Scientist: How does a nanobody grip a mostly helical surface where acidic and basic side chains mingle with nonpolar patches? The target is a SpoOB-type sensor kinase protein from Desmospora, possibly just one domain.

Target: MGKWLYALPIAGWLVVMAVQPWGRNAGLIMALIGWLLLIWCWHRYHVIGQAEKEKQIDRFLRLWSNQRHDWLNHIQVISAYASLEQTEKITAHLQILTSELATEREGAVVKDPSLALFLSTLRMEWIEWKTEVTVSSEVATLGGPAARLVENTLRHMMDWITALAPADGEPGELWIQLEQEGNKGILIRLEGEPETWPTLTESDWSRLRNTITLKKAQLQPQAHGVTVYLPLR

Starting nanobody: EVQLVESGGGLVQTGGSLRLSCTASGSLSIFQYMGWYRQVPGTQYELVAGISSDGVPDYEDSVKGRFTISRDNAKNTLYLQMNSLKPEDTGMYYCAGRIPFEAGRSWGQGTQVTVSS

This is the structural model for those sequences.
Amino acid sequence: MGKWLYALPIAGWLVVMAVQPWGRNAGLIMALIGWLLLIWCWHRYHVIGQAEKEKQIDRFLRLWSNQRHDWLNHIQVISAYASLEQTEKITAHLQILTSELATEREGAVVKDPSLALFLSTLRMEWIEWKTEVTVSSEVATLGGPAARLVENTLRHMMDWITALAPADGEPGELWIQLEQEGNKGILIRLEGEPETWPTLTESDWSRLRNTITLKKAQLQPQAHGVTVYLPLR
Amino acid sequence: EVQLVESGGGLVQTGGSLRLSCTASGSLSIFQYMGWYRQVPGTQYELVAGISSDGVPDYEDSVKGRFTISRDNAKNTLYLQMNSLKPEDTGMYYCAGRIPFEAGRSWGQGTQVTVSS
Repeated sequence: MGKWLYALPIAGWLVVMAVQPWGRNAGLIMALIGWLLLIWCWHRYHVIGQAEKEKQIDRFLRLWSNQRHDWLNHIQVISAYASLEQTEKITAHLQILTSELATEREGAVVKDPSLALFLSTLRMEWIEWKTEVTVSSEVATLGGPAARLVENTLRHMMDWITALAPADGEPGELWIQLEQEGNKGILIRLEGEPETWPTLTESDWSRLRNTITLKKAQLQPQAHGVTVYLPLR
Repeated sequence: EVQLVESGGGLVQTGGSLRLSCTASGSLSIFQYMGWYRQVPGTQYELVAGISSDGVPDYEDSVKGRFTISRDNAKNTLYLQMNSLKPEDTGMYYCAGRIPFEAGRSWGQGTQVTVSS
């Protein structure tokens, strides 16, 4: 949606050229302005498109590297059990791995590719948390701008809470719920365990509040969680 | 292993300005979220300003409007422009960044900011 705003100056200029007949010299000047606007809009569109491609490639490479590392760890564990001739432990580890892969298939299928990738890799990206994501069918069908808003907001919320997580320890459980409230907006809920949910100060809440206010979102703190309401209108 | 080095601290009068810099030994783009932490002696760290890889900053209320965080991936540097400094801003300022897919944060060694009355 935002990238189409770069065409608005050209559209406005074309309307002016269509409705105002004026002298040849003035018309030539307006035509030159139109060509300069076209060149400028093309350049900005191309530059933004390349930056987005590079960002997505970098994200994919980081995800790929992490996935390879995860598989190497599993192979190392299996190899260790094989060396110790502990067939029962090999079988148990494989059952856990199979269960983890099956769990990744639960929930509504998200149609927007970027949002789907983000949600499916969220646990790997923020390894401090053992996340479980629940997506309503309405959110699963979100497209383009709305899906981007949800993705970016949830990413910021994850960065915010993870910056407050304990330095060490086992991953805490974190439940993430994405729901659409009628046609008005989207609710993003984070809920943690009492043992692993950080103690939040007003300074911490102010950082989140100040950011989401720019998105016209509303914040509702909870004892071991937070809900953010994103208006779609 | 990417190292973070802060610079730009010092002594300044109330109402003055400082610009802190945090230079990475490698690519700054590996950090998804970076921030400036402040520690007043005898207290815990507090995160006063952060910035995501998208360039979206967050600020606590006490520094909003006075501090500006920015990152320049081309120069591998995170900045904190501190204006209208107050004695309450005195403390050790640390740059920290989180690499996605990895637990923990990379920390700098800190730079002292002292605001005199």

Colleague: All structures and substitution effects here come from computational prediction, not measurement. Numbering runs sequentially along each chain, without an antibody scheme. Each trial alters the best nanobody so far, the parent, and is compared with it.

Scientist: What comes of p.Gln32Arg in CDR1 with p.Arg98His and p.Pro100Tyr in CDR3?

Colleague: The predicted effect is strongly positive, and this becomes the parent. Gln32 hydrogen-bonds to target Glu125 and rests against Trp126. Arg32 keeps that packing, bonds to the Glu125 backbone, and adds salt bridges to target Glu128 and Asp159. His98 hydrogen-bonds to Glu128 in place of Arg98's salt bridge, while Tyr100 lies against Glu125, which proline only grazes. Arginine at 32 seems well placed among these acids, but the pose shifts and no substitution earns sole credit.

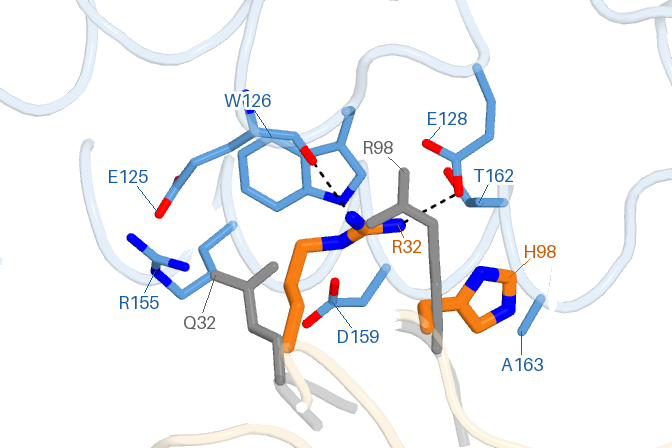
Binder p.Gln32Arg and p.Arg98His, old side chains gray and new orange, with target Glu125, Trp126, Glu128 and Asp159 in blue. In every panel, a dashed line is a polar contact in that particular model; only those that persist from model to model count as bonds in the text.

Scientist: And p.Tyr33Arg, p.Asp58Ile and p.Phe101Asp, one in each CDR?

Colleague: They are predicted to weaken binding greatly. In the parent, Tyr33 leans on target Asp159 and Ala163, Asp58 pairs with target Arg207, and Phe101 nestles among target Arg62, Leu63, Met124 and Glu125. The variant has no reliable placement, but losing a charge pair and replacing packed rings with charges are plausible costs.

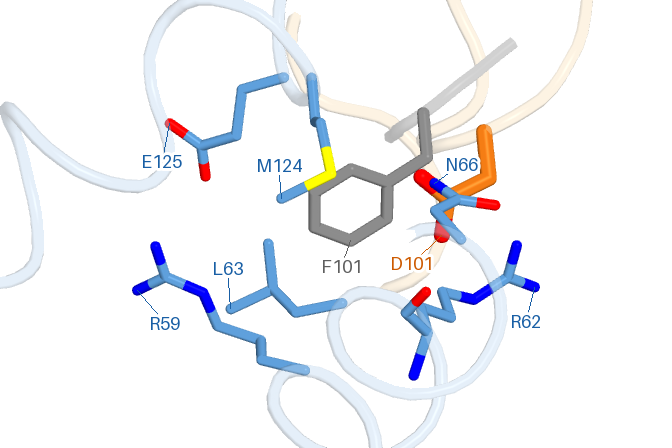
Binder p.Phe101Asp, overlaid on the parent's pose near target Arg62, Leu63, Met124 and Glu125.

Scientist: What about p.Pro57Thr in CDR2 with p.His98Arg and p.Tyr100Pro?

Colleague: The predicted effect is negative. Either residue at 57 only brushes target Thr211. Arg98 regains its salt bridge to target Glu128, while Arg32 leaves that acid for Glu125 and approaches the target's like-charged Arg155. The binder's arginines may compete, and Pro100 also gives up tyrosine's packing.

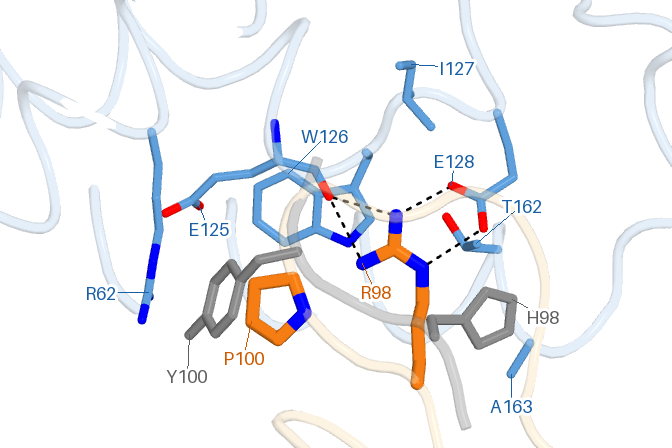
Binder p.His98Arg and p.Tyr100Pro near target Glu125, Trp126 and Glu128.

Scientist: How do p.Asp54Ser in CDR2 and p.Tyr100Glu fare?

Colleague: By the model, this variant is much less likely to bind. It removes the Asp54 carboxylate that bonds to target His156 and the ring resting on target Glu125. Glutamate might be repelled by that acid, though the new geometry is uncertain.

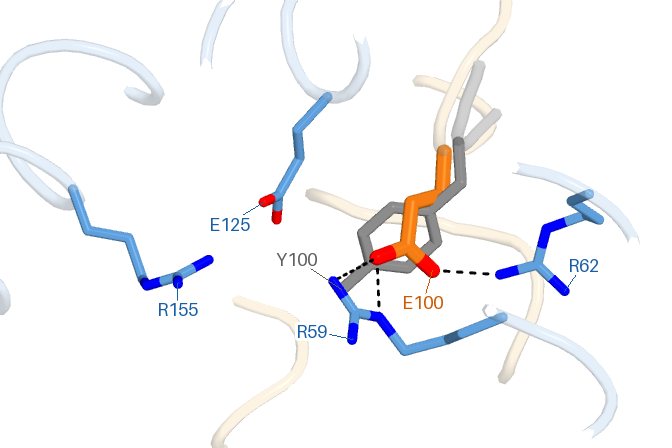
Binder p.Tyr100Glu near target Arg62 and Glu125.

Scientist: Take p.Arg32Leu and p.Tyr33Ser, with p.Gly104Ile in CDR3.

Colleague: The predicted effect is strongly negative, with no dependable pose. Leucine cannot make Arg32's salt bridges, and serine lacks Tyr33's broad face. Isoleucine also adds bulk where Gly104 skims target Glu128. Any of these could contribute.

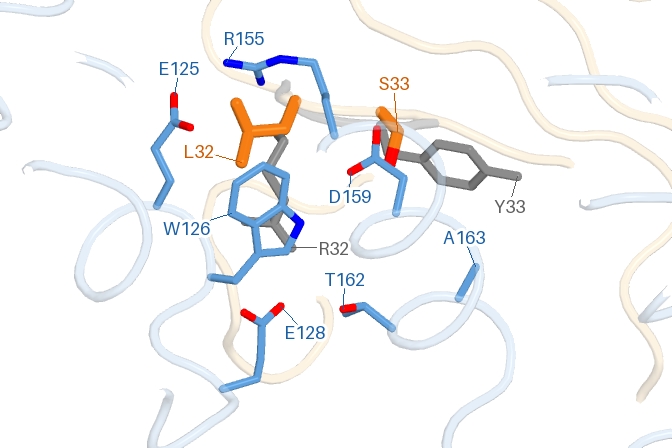
Binder p.Arg32Leu and p.Tyr33Ser, overlaid on the parent's pose near target Glu128, Asp159 and Ala163.

Scientist: What if p.Tyr33Ser comes with p.Tyr59Ser in CDR2?

Colleague: That is predicted to weaken binding sharply. Ser33 still meets target Asp159 but loses Ala163. Tyr59 hardly touches the target, whereas Ser59's backbone bonds to target Asn210. The pose shifts, and binder Asp54 and Val56 lose their contacts with target His156 and Thr211 respectively. The gains apparently fail to compensate.

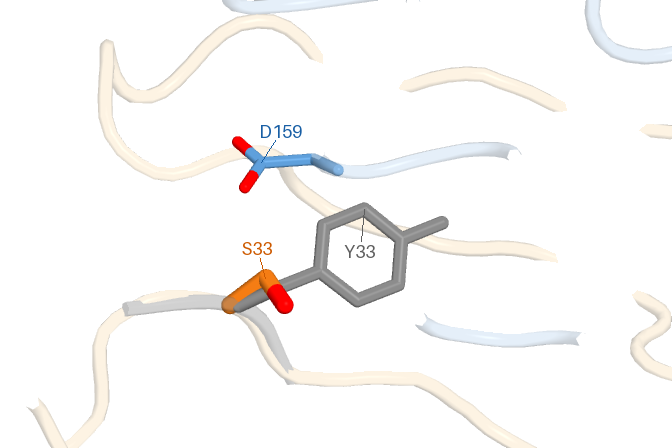
Binder p.Tyr33Ser beside target Asp159, with the parent overlaid on the new pose.

Scientist: And p.Ser53Arg in CDR2 with p.Ile99Leu and p.Ala103Tyr in CDR3?

Colleague: Binding becomes far less likely, by the model. The original residues only skim the target, at Arg155, Arg62 and around Ile127 respectively. Crowding, or repulsion from Arg155, is conceivable, but without a trustworthy pose the cause stays open.

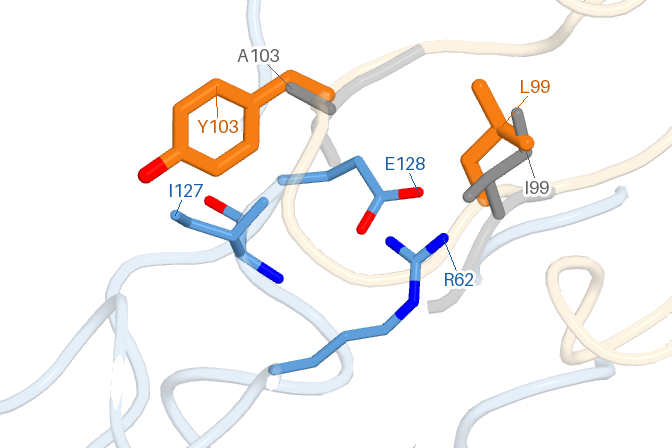
Binder p.Ala103Tyr and p.Ile99Leu, overlaid on the parent's pose near target Arg62, Ile127 and Glu128.

Scientist: What does p.Pro57Thr do alongside p.Gly104Arg?

Colleague: The pair is predicted to strengthen binding, and both carry forward. Thr57 grazes target Thr211 just as proline does, and Arg104 trades glycine's faint touch on target Glu128 for no consistent partner. The contacts do not explain the gain.

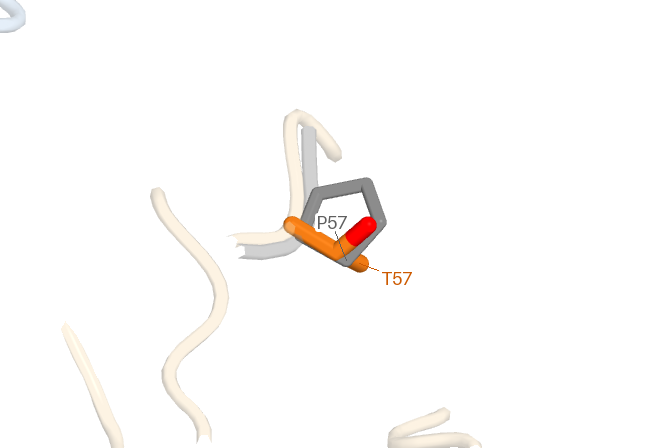
Binder p.Pro57Thr, with the parent overlaid on the new pose and no target residue near enough to draw.

Scientist: How about p.Ile99Val with p.Tyr100Ser?

Colleague: A large negative effect is predicted, and the pose is unresolved. Ile99 has no stable target contact in this parent, whereas Tyr100 lies against target Asn73 and Glu125. Losing the ring is the likelier cause, though it is not isolated.

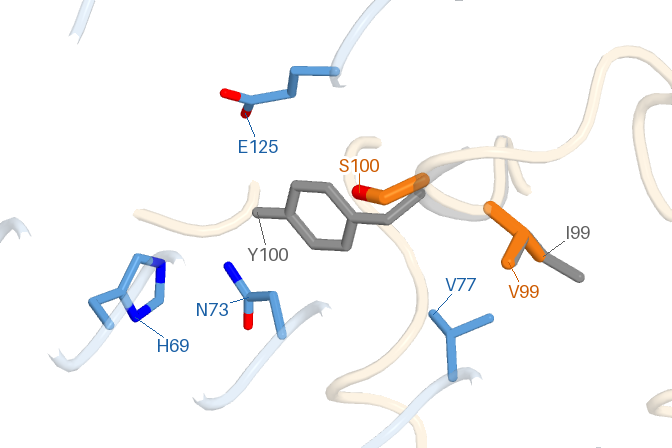
Binder p.Tyr100Ser and p.Ile99Val, overlaid on the parent's pose near target Asn73 and Glu125.

Scientist: Consider p.Arg32Ser, with p.His98Arg and p.Arg105Lys in CDR3.

Colleague: Together they are predicted to weaken binding greatly, leaving no convincing placement. Serine cannot replace Arg32's salt bridges, and Arg98 does not rescue the combination. The parent's Arg105 bonds to the target backbone at Ala163 and Ala165 and rests on Ala167. Lysine keeps the charge but may not reproduce that bonding geometry.

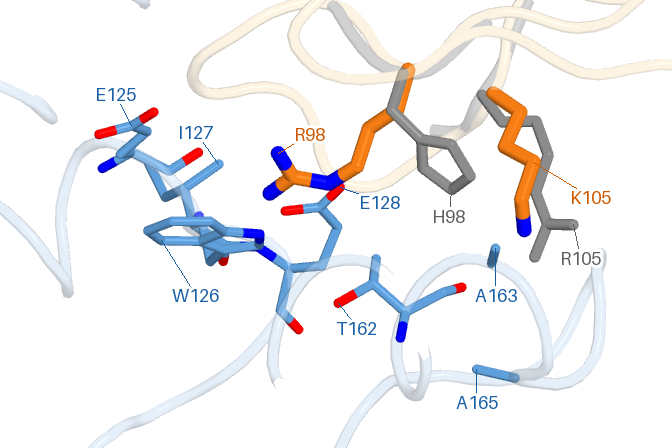
Binder p.His98Arg and p.Arg105Lys, overlaid on the parent's pose near target Glu128, Ala163 and Ala165.

Scientist: What follows from p.Val56Thr in CDR2 and p.His98Ser?

Colleague: The model makes this variant less likely to bind. Thr56 keeps valine's contact with target His156 but loses Thr211. Ser98, probably too short, gives up histidine's bond to target Glu128 and its packing against Thr162. A new bond from binder Ser52 to target Asp159 seems insufficient.

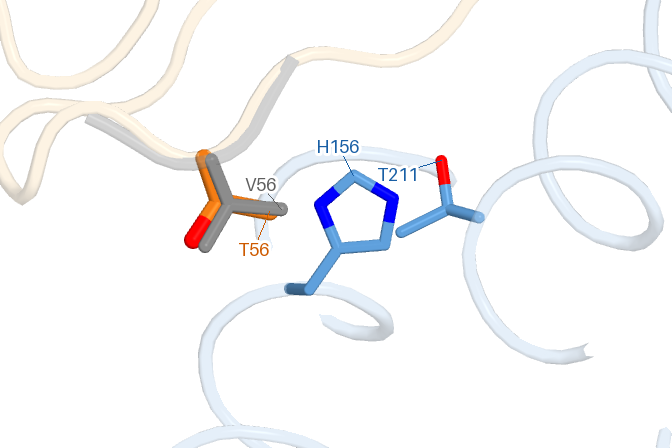
Binder p.Val56Thr near target His156 and Thr211, with the parent overlaid on the new pose.

Scientist: And p.Ser29Gly in CDR1 with p.Arg105Asn?

Colleague: The predicted effect is heavily negative, with no settled pose. Ser29 merely brushes target Asn73, although glycine could loosen the loop. Asparagine probably cannot reach the target backbone as Arg105 does.

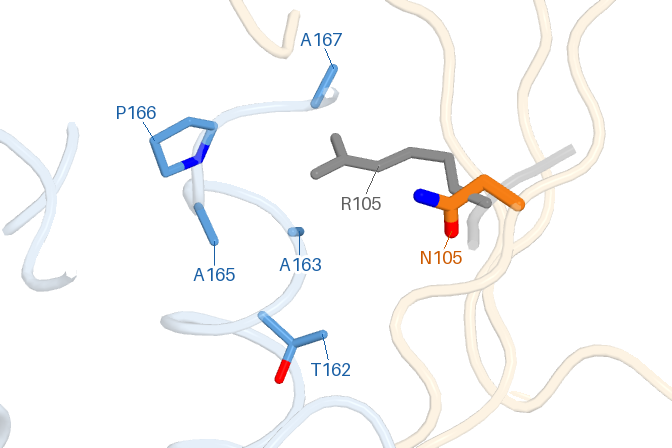
Binder p.Arg105Asn, overlaid on the parent's pose near target Ala163, Ala165 and Ala167.

Scientist: What about p.Ile30Pro and p.Tyr33Phe in CDR1, plus p.Asp54Pro?

Colleague: These are predicted to weaken binding severely. Ile30 only grazes target Gln76, and phenylalanine keeps the ring that meets target Asp159 and Ala163, but proline cannot supply Asp54's bond to target His156. The prolines might also distort their loops. With no reliable pose, the role of tyrosine's hydroxyl stays unknown.

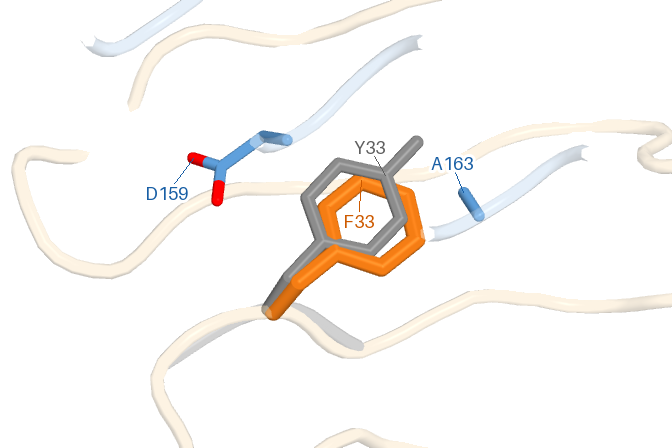
Binder p.Tyr33Phe, overlaid on the parent's pose near target Asp159 and Ala163.

Scientist: How do p.Gly50Leu in CDR2 and p.Tyr100Ala turn out?

Colleague: The variant is far less likely to bind, by the model, and its placement is uncertain. Alanine removes the ring lying against target Asn73 and Glu125, while leucine may crowd the spot where Gly50 skims target Arg207.

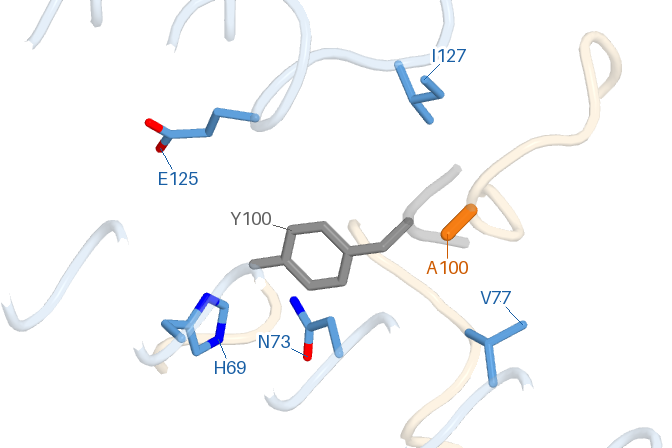
Binder p.Tyr100Ala near target His69, Asn73 and Glu125.

Scientist: And p.Ile30Thr with p.Ser52His in CDR2?

Colleague: The predicted effect is positive, making this the parent. Where Ile30 grazes target Gln76, Thr30 settles against target Arg62. Ser52 scarcely reaches target His156 and Asp159, but His52 packs against both and hydrogen-bonds to Asp159. A larger polar side chain plausibly fills that gap, though either substitution could drive the gain.

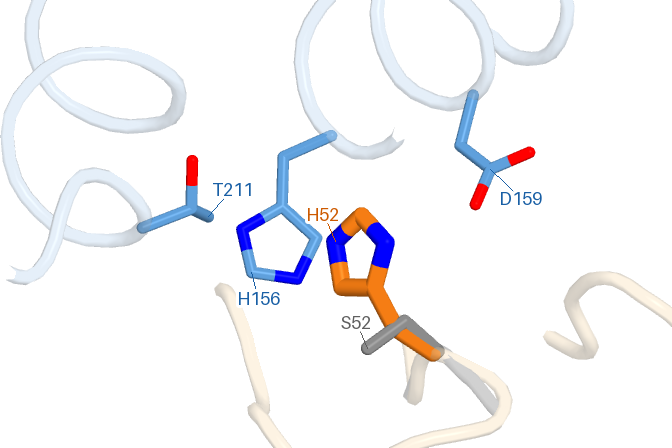
Binder p.Ser52His near target His156 and Asp159, with the parent overlaid on the new pose.

Scientist: What comes of p.Gly50Leu, p.Tyr59Arg and p.Arg105Phe?

Colleague: They are predicted to weaken binding greatly, and no credible pose emerges. Phenylalanine cannot donate Arg105's hydrogen bonds. Tyr59 lies near target Arg207, which might repel arginine. Gly50 has no regular target partner, so contacts say little about leucine there.

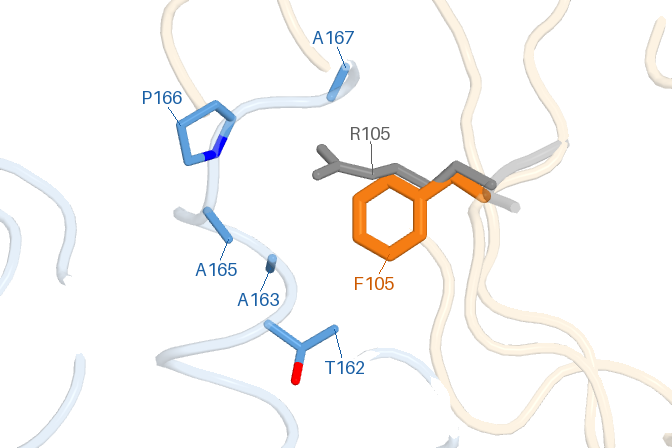
Binder p.Arg105Phe, overlaid on the parent's pose near target Ala163, Ala165 and Ala167.

Scientist: Which design is best overall?

Colleague: The one carrying p.Ile30Thr, p.Gln32Arg, p.Ser52His, p.Pro57Thr, p.Arg98His, p.Pro100Tyr and p.Gly104Arg. By the model, it is far more likely to bind than the start, and its interface is confidently predicted.

Its sequence: EVQLVESGGGLVQTGGSLRLSCTASGSLSTFRYMGWYRQVPGTQYELVAGIHSDGVTDYEDSVKGRFTISRDNAKNTLYLQMNSLKPEDTGMYYCAGHIYFEARRSWGQGTQVTVSS

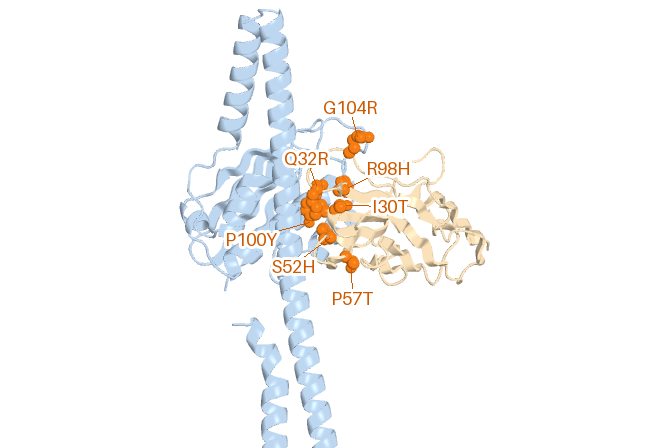
The whole final complex, target pale blue and binder pale orange, with side chains that differ from the start as orange spheres.

Scientist: So what does this target want from a binder?

Colleague: The predictions favor arginine at 32, bridging target Glu128 and Asp159, with histidines at 98 and 52 bonding to those same acids. They favor aromatic rings at 33 against target Asp159 and Ala163, at 100 against Glu125, and at 101 against Leu63 and Met124. Binder Arg105 engages the target's backbone, Asp54 and Val56 meet its His156, and Asp58 and framework Glu60 pair with its Arg207.

Because the substitutions come in groups, these preferences are inferences. Still, the predictions argue against shrinking or charging those rings, replacing Arg32 or Arg105, removing the CDR2 acids, or putting a bulky residue at binder position 50.